The target is cytochrome b562 from an unclassified Marinomonas: MKRFFATCVCLISTTAFAQGSCEETNLYQYMEDLKTELKSFSFEVKKGDLAQAGTRIDLMKSLLSQSRDEEPFLFREKGLEGEELTLRQSQYQKGIDRLIGQFEKIESAIEKNDAAQVKALLSDVGKSRKKGHRAFNGDC

The starting binder is a nanobody, numbered sequentially along its chain: QVQLQESGGGLVQAGGSLRLSCAASGSDISGKIVGWYRQAPGKQREFVAISTKHGIAYAGSVKGRFTISRDNAKNTVYLQMNSLEPEDTAVYYCNVFVGYRNYWGQGTQVTVSA

Here is the predicted structure of the unmutated complex.
Amino acid sequence: MKRFFATCVCLISTTAFAQGSCEETNLYQYMEDLKTELKSFSFEVKKGDLAQAGTRIDLMKSLLSQSRDEEPFLFREKGLEGEELTLRQSQYQKGIDRLIGQFEKIESAIEKNDAAQVKALLSDVGKSRKKGHRAFNGDC
Amino acid sequence: QVQLQESGGGLVQAGGSLRLSCAASGSDISGKIVGWYRQAPGKQREFVAISTKHGIAYAGSVKGRFTISRDNAKNTVYLQMNSLEPEDTAVYYCNVFVGYRNYWGQGTQVTVSA
């Protein structure tokens, strides 16, 4: 956690802390929590230990749904409004919905004890997450 | 529509305990993903605990001190908070995920004095 407001008073130097507002959003925190859960899940899949998988997927789906209700900071930073904002928000929400759907497929594969399918679907989640970050998060 | 009503917050000394309640109406929460989140002044809302049909999980900072439970007959979710610390001071929100939507309660203030 960086403390941008604690800089020396003699310096009004514009730091790169224009980014600090992004890191203070609920969406940023939801994505950090999602990252933590996904890392743990990926490790458990690699070990073949799926005892906690259902609960982790439930938490990740809940975090994604909460993220869906947020507006990406990039839209505010670019000053989007009107029809452009509506379109970009819709595109963001569709990306979130696809990711939730991918986790639902993983959930089904777990119920069938199909560890190979779980690994394949998890790789697809990783690709989708990178694409979403490039499209909607900018440098955050 | 789903409505959530939290209660049980208050002022407590460090080391003390509180039990939060979240009464749900408008939907049966049995088998649903329900949870507790908290938000301290100037901070983002953070995960505390979740209960699902698959199990229960906690944030690392509260594990072993907090217990989520539910009474499906009363359509109510609880958070038992033990060994409270000043850093647990926050507004606590319950949350339910139903029909691809998130529903939040109004929040209840918990203040832990040193």

All structures and changes in binding described here are computed predictions, not measurements.

The first variant pairs G55L with I56A in the binder's CDR2, and the modelled interface deteriorates sharply. Gly55 hydrogen-bonds through its backbone to the target's Thr55, whereas Leu55 only packs against it, and Ala56 gives up the faint contact of Ile56. The pose shifts, pulling the binder's Ile33 off the target's Asp58. The loop may need glycine's flexibility, but the two effects cannot be separated. The starting design remains the baseline.

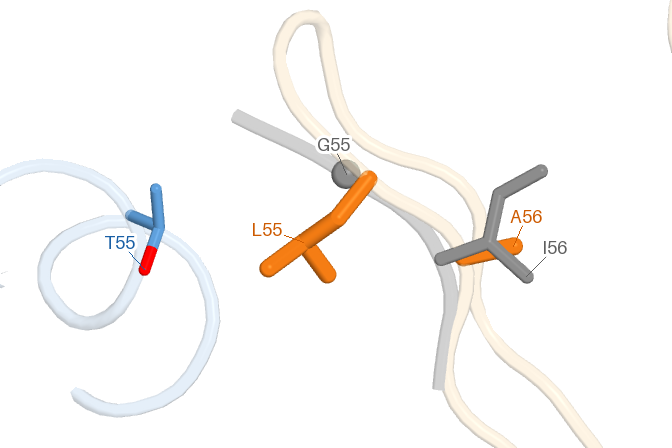
G55L and I56A near the target's Thr55, with the old binder laid onto the new pose, old side chains gray, new ones orange and target residues blue. In every panel, a dashed line is a polar contact in that particular model; the text follows the consensus of the predictions, so the two can differ.

With Y100H and R101W in CDR3, predicted binding is weaker. Tyr100 only grazes the target's Ser65 and Glu104, while His100 hydrogen-bonds to both. Trp101, like the arginine before it, makes little contact. The binder's Arg45 loses a backbone hydrogen bond to the target's Asn26, but other contacts appear, so the contacts do not readily explain the decline. Neither mutation is kept.

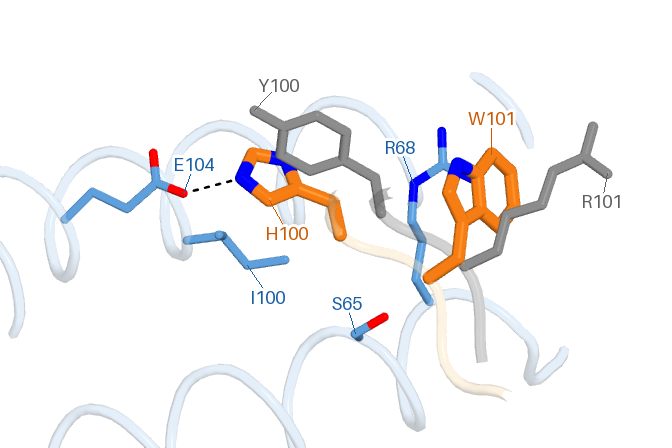
Y100H and R101W with the target's Ser65, Arg68, Ile100 and Glu104.

N102P, also in CDR3, makes predicted binding much weaker. Asn102 hydrogen-bonds to both the backbone and side chain of the target's Ser65 and packs against Ser65 and Gln66. Proline has no hydrogen-bond donor, restricts the backbone, and here merely brushes the surface. The lost polar contacts are a likely cause, and Asn102 stays.

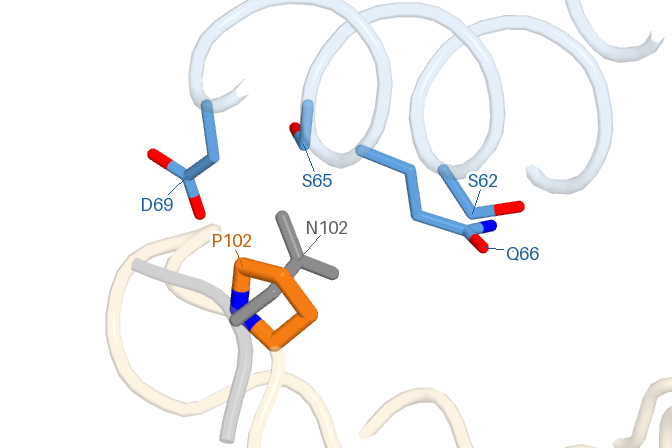
N102P with the target's Ser62, Ser65, Gln66 and Asp69.

Next come I50V and T52S in CDR2, and the modelled interface deteriorates greatly. In the baseline, Ile50 rests against the target's Leu59, and Thr52 packs and hydrogen-bonds with the target's Asp58. Each mutation removes just one carbon, yet the variant has no reliable placement on the target. A close fit may matter at one or both positions. The pair is discarded.

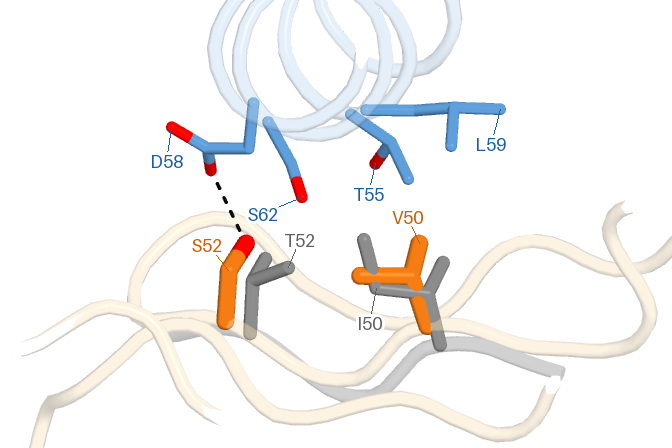
I50V and T52S with the target's Thr55, Asp58, Leu59 and Ser62.

Combining I33T in CDR1 with G55Y in CDR2 gives far weaker predicted binding. Ile33 normally packs on the target's Asp58 and Gly55 bonds to the target's Thr55, but the variant's pose is too uncertain to assign new contacts. This is a second setback involving a bulky replacement for Gly55, though again with another mutation present. The baseline is unchanged.

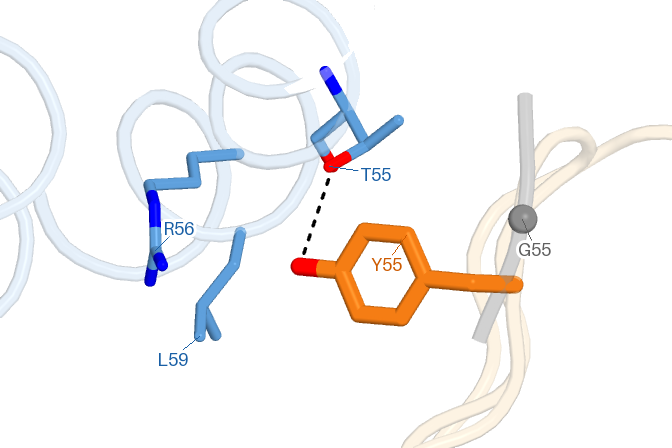
G55Y with the target's Thr55, Arg56 and Leu59.

H54L alone causes a large deterioration of the modelled interface. The binder's His54, in CDR2, packs on the target's Gly54 and hydrogen-bonds to Asp58 and, through its backbone, to Thr55. With leucine, no dependable pose emerges. Leucine offers neither a flat ring nor polar side-chain atoms, and this variant cannot tell which is missed. It is set aside.

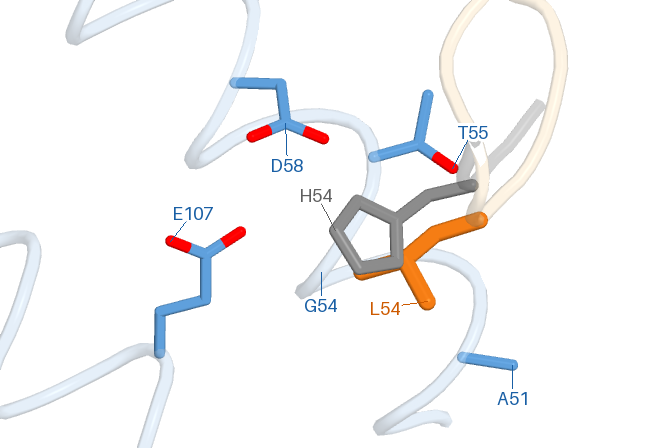
H54L with the target's Ala51, Gly54, Thr55, Asp58 and Glu107.

When T52N and H54N are made together, predicted binding is again much weaker. Both original residues hydrogen-bond to the target's Asp58. Asparagine could do so in principle, but the binder finds no convincing position. Polarity alone seems insufficient at one or both sites, and the baseline stands.

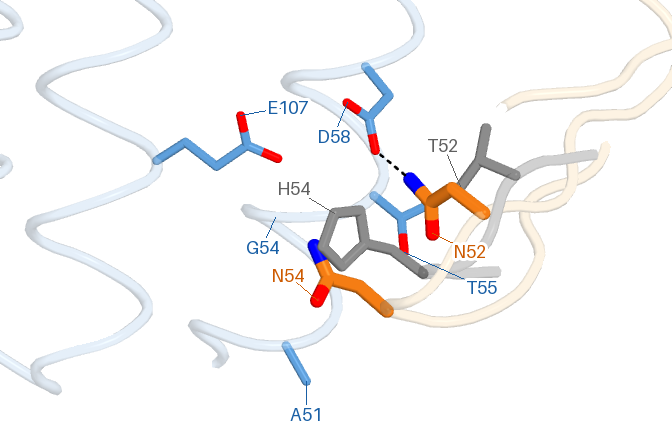
T52N and H54N with the target's Ala51, Gly54, Thr55, Asp58 and Glu107.

A57L in CDR2 improves the modelled interface. Ala57 hardly reaches the target's Thr55, whereas Leu57 lies against Gln52, Thr55, Arg56 and Leu59. The longer side chain probably fills open space along this helix, covering Leu59 and the nonpolar parts of its neighbours. The binder's Phe97 and Asn102 also gain contacts with the target's Ser62, although Arg45 loses its bond to the target's Asn26. This variant becomes the baseline.

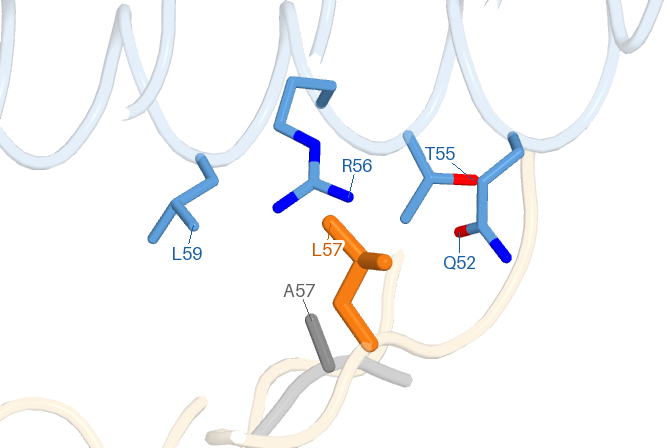
A57L with the target's Gln52, Thr55, Arg56 and Leu59.

On this background, L57I with Y100F leaves predicted binding far weaker. Ile57 keeps most of leucine's contacts but misses the target's Gln52. In the current baseline, Tyr100 packs on the target's Asp97, Ile100 and Glu104 and hydrogen-bonds to Glu104. Phe100, lacking the hydroxyl, loses that bond and the Asp97 contact. The binder's Asn102 also releases the backbone of the target's Ser62. Either mutation could be responsible, and both are dropped.

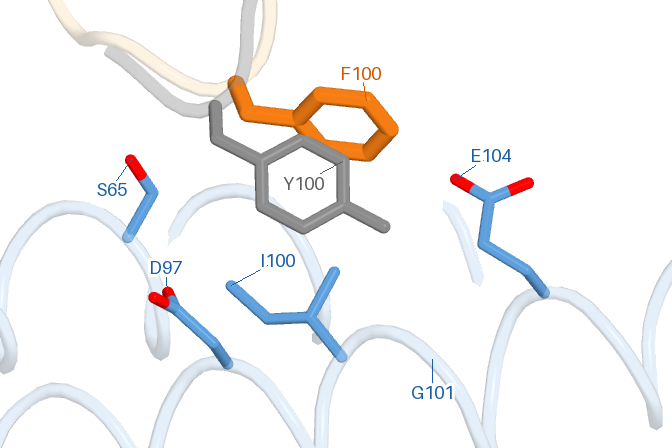
Y100F with the target's Ser65, Asp97, Ile100, Gly101 and Glu104.

The modelled interface deteriorates severely with T52I and N102F. Thr52 hydrogen-bonds to the target's Asp58, and Asn102 to its Ser62 and Ser65. Neither hydrophobic side chain can make such bonds, and both are bulkier, which may be why no trustworthy pose is found. The A57L design remains the baseline.

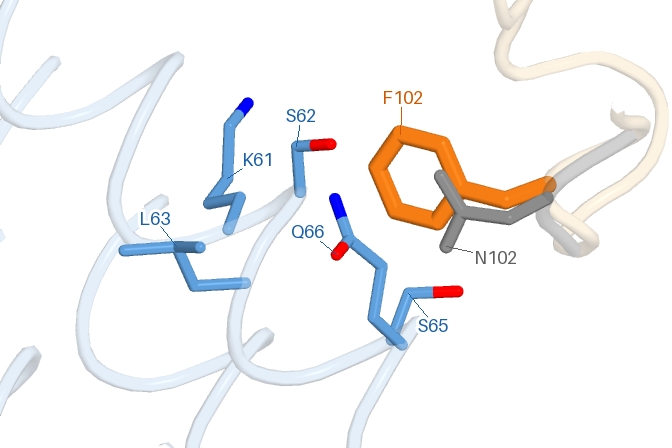
N102F, with the variant laid onto the earlier design's pose, beside the target's Lys61, Ser62, Leu63, Ser65 and Gln66.

L57I by itself makes predicted binding much weaker. Isoleucine still touches the target's Thr55, Arg56 and Leu59, but again misses Gln52, and the binder's Asn102 loses its hydrogen bonds to the target's Ser62. The two isomers are similarly hydrophobic, so shape is the likely issue: branching next to the backbone may change how the binder sits. This mutation could account for the earlier decline without any help from Y100F. Leu57 is retained.

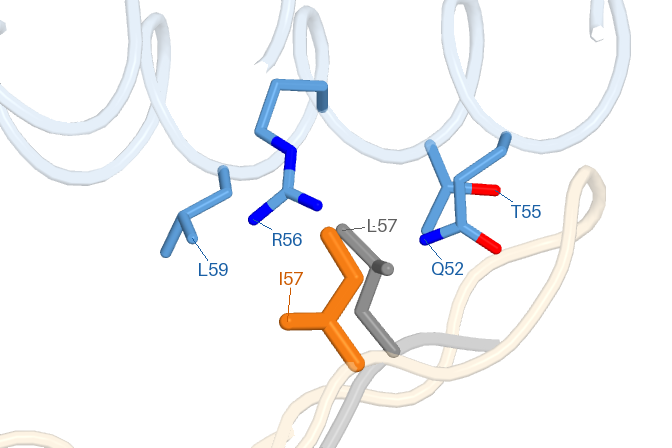
L57I with the target's Gln52, Thr55, Arg56 and Leu59.

V34F in CDR1 and Y58S in CDR2 leave the modelled interface essentially unchanged in quality. Neither position contacts the target consistently, before or after, which probably explains why such large changes in size matter so little. A new hydrogen bond from the binder's Arg45 to the target's Tyr30 brings no clear benefit, and the variant is not carried forward.

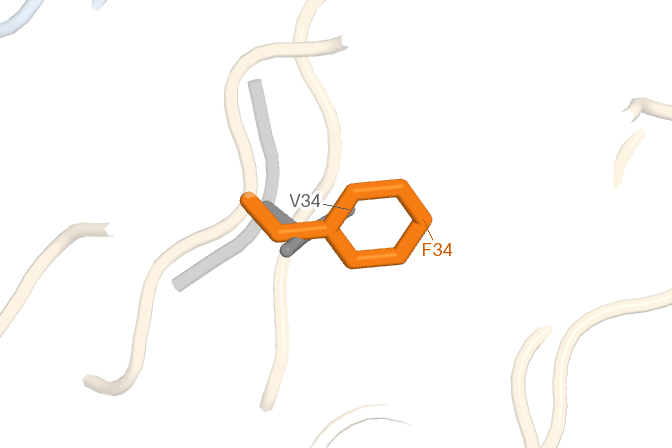
V34F, with no target residue close enough to be drawn.

Predicted binding is stronger with H54F and I56T in CDR2. Phe54 gives up histidine's hydrogen bonds but packs across the target's Gly54, Thr55, Asp58, Glu107 and Glu111, and the binder's Lys53 gains a salt bridge to Glu111. Thr56 stays as peripheral as Ile56. Phe54 is therefore the likelier contributor, though it is not tested alone. Given the leucine result, a flat ring over the small Gly54 may matter more than a bond to Asp58. Both mutations enter the baseline.

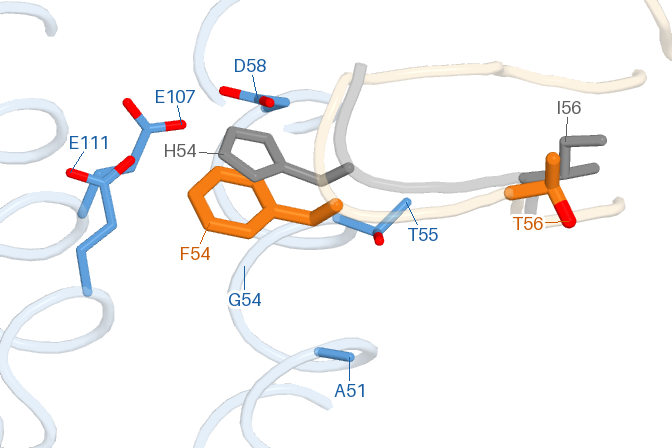
H54F and I56T with the target's Ala51, Gly54, Thr55, Asp58, Glu107 and Glu111.

I33T, now paired with Y100R, improves the modelled interface. Thr33 keeps the packing on the target's Asp58 and adds a hydrogen bond to it, while the binder's Thr52 loses its own. Arg100 turns tyrosine's hydrogen bond with the target's Glu104 into a salt bridge, still touching the target's Ile100 and Ser65 but leaving Asp97. The binder's Tyr37 also loses contact with the target's Gln66. Both new side chains suit acidic partners, and the credit cannot be divided. The result casts suspicion on G55Y in the earlier I33T pairing, although the background differs. This is the new baseline.

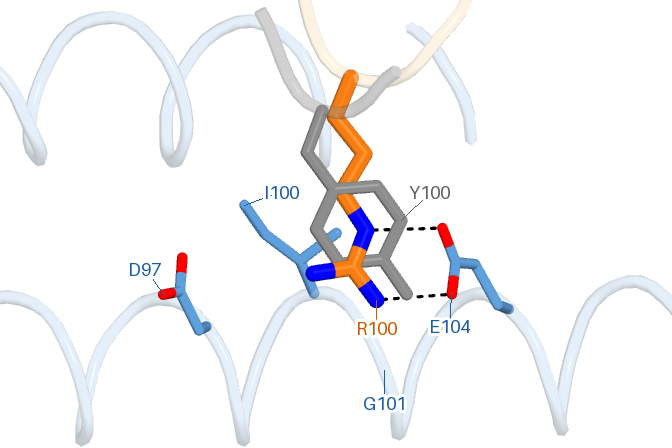
Y100R with the target's Asp97, Ile100, Gly101 and Glu104.

After R100N, predicted binding is about the same. Asn100 loses the salt bridge and the packing on the target's Ile100, but hydrogen-bonds to the target's Lys61 and Glu104 and keeps the backbone bond to Ser65. These bonds may compensate, so a positive charge does not appear essential. Arg100 stays in the baseline.

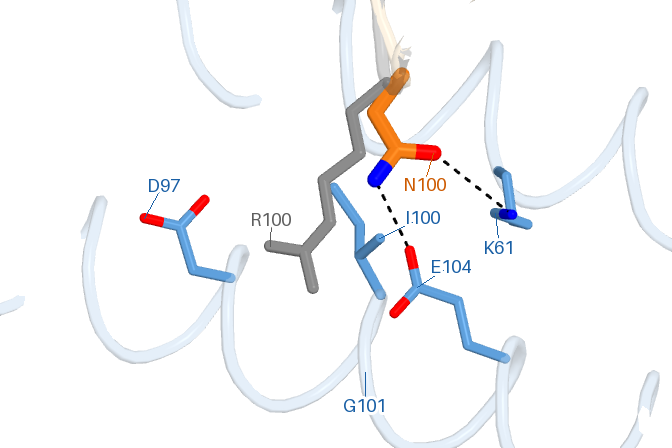
R100N with the target's Lys61, Asp97, Ile100, Gly101 and Glu104.

The best design overall carries I33T, H54F, I56T, A57L and Y100R. Its interface is modelled with confidence, and its predicted binding is much stronger than at the start: QVQLQESGGGLVQAGGSLRLSCAASGSDISGKTVGWYRQAPGKQREFVAISTKFGTLYAGSVKGRFTISRDNAKNTVYLQMNSLEPEDTAVYYCNVFVGRRNYWGQGTQVTVSA

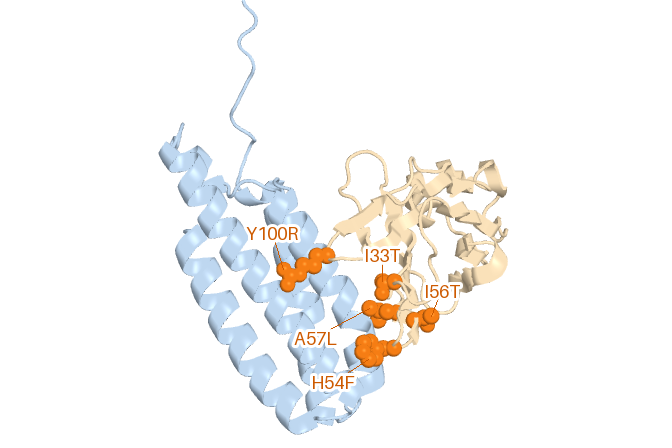
The whole final complex, with the target pale blue, the binder pale orange and side chains that differ from the start as orange spheres.

The predictions favor a binder that covers the target's helix from Gly54 to Ser65 with closely fitted side chains. At binder position 54 they favor an aromatic ring, with phenylalanine lying over the target's Gly54 and Thr55 and reaching Glu107, Ile110 and Glu111. At 57 they favor leucine, against the target's Thr55 and Arg56. The binder's Phe47 and Ile50 cover the target's Leu59, while Phe97 packs on its Asp58, Lys61 and Ser62.

Around this packing, the predictions favor polar partners: Thr33 for the target's Asp58, Asn102 for its Ser62, Lys53 for its Glu107 and Glu111, and arginine or asparagine at 100 for its Glu104. The framework residues Gln44 and Arg45 add hydrogen bonds to the target's Thr25, Asn26 and Gln66.

The clearest things to avoid in the binder are leucine at 54, isoleucine at 57 and proline at 102, each of which greatly weakens predicted binding on its own. Bulky residues at 55, phenylalanine at 102 and replacements for Ile50 or Thr52 also fare poorly, though that evidence comes only from paired mutations.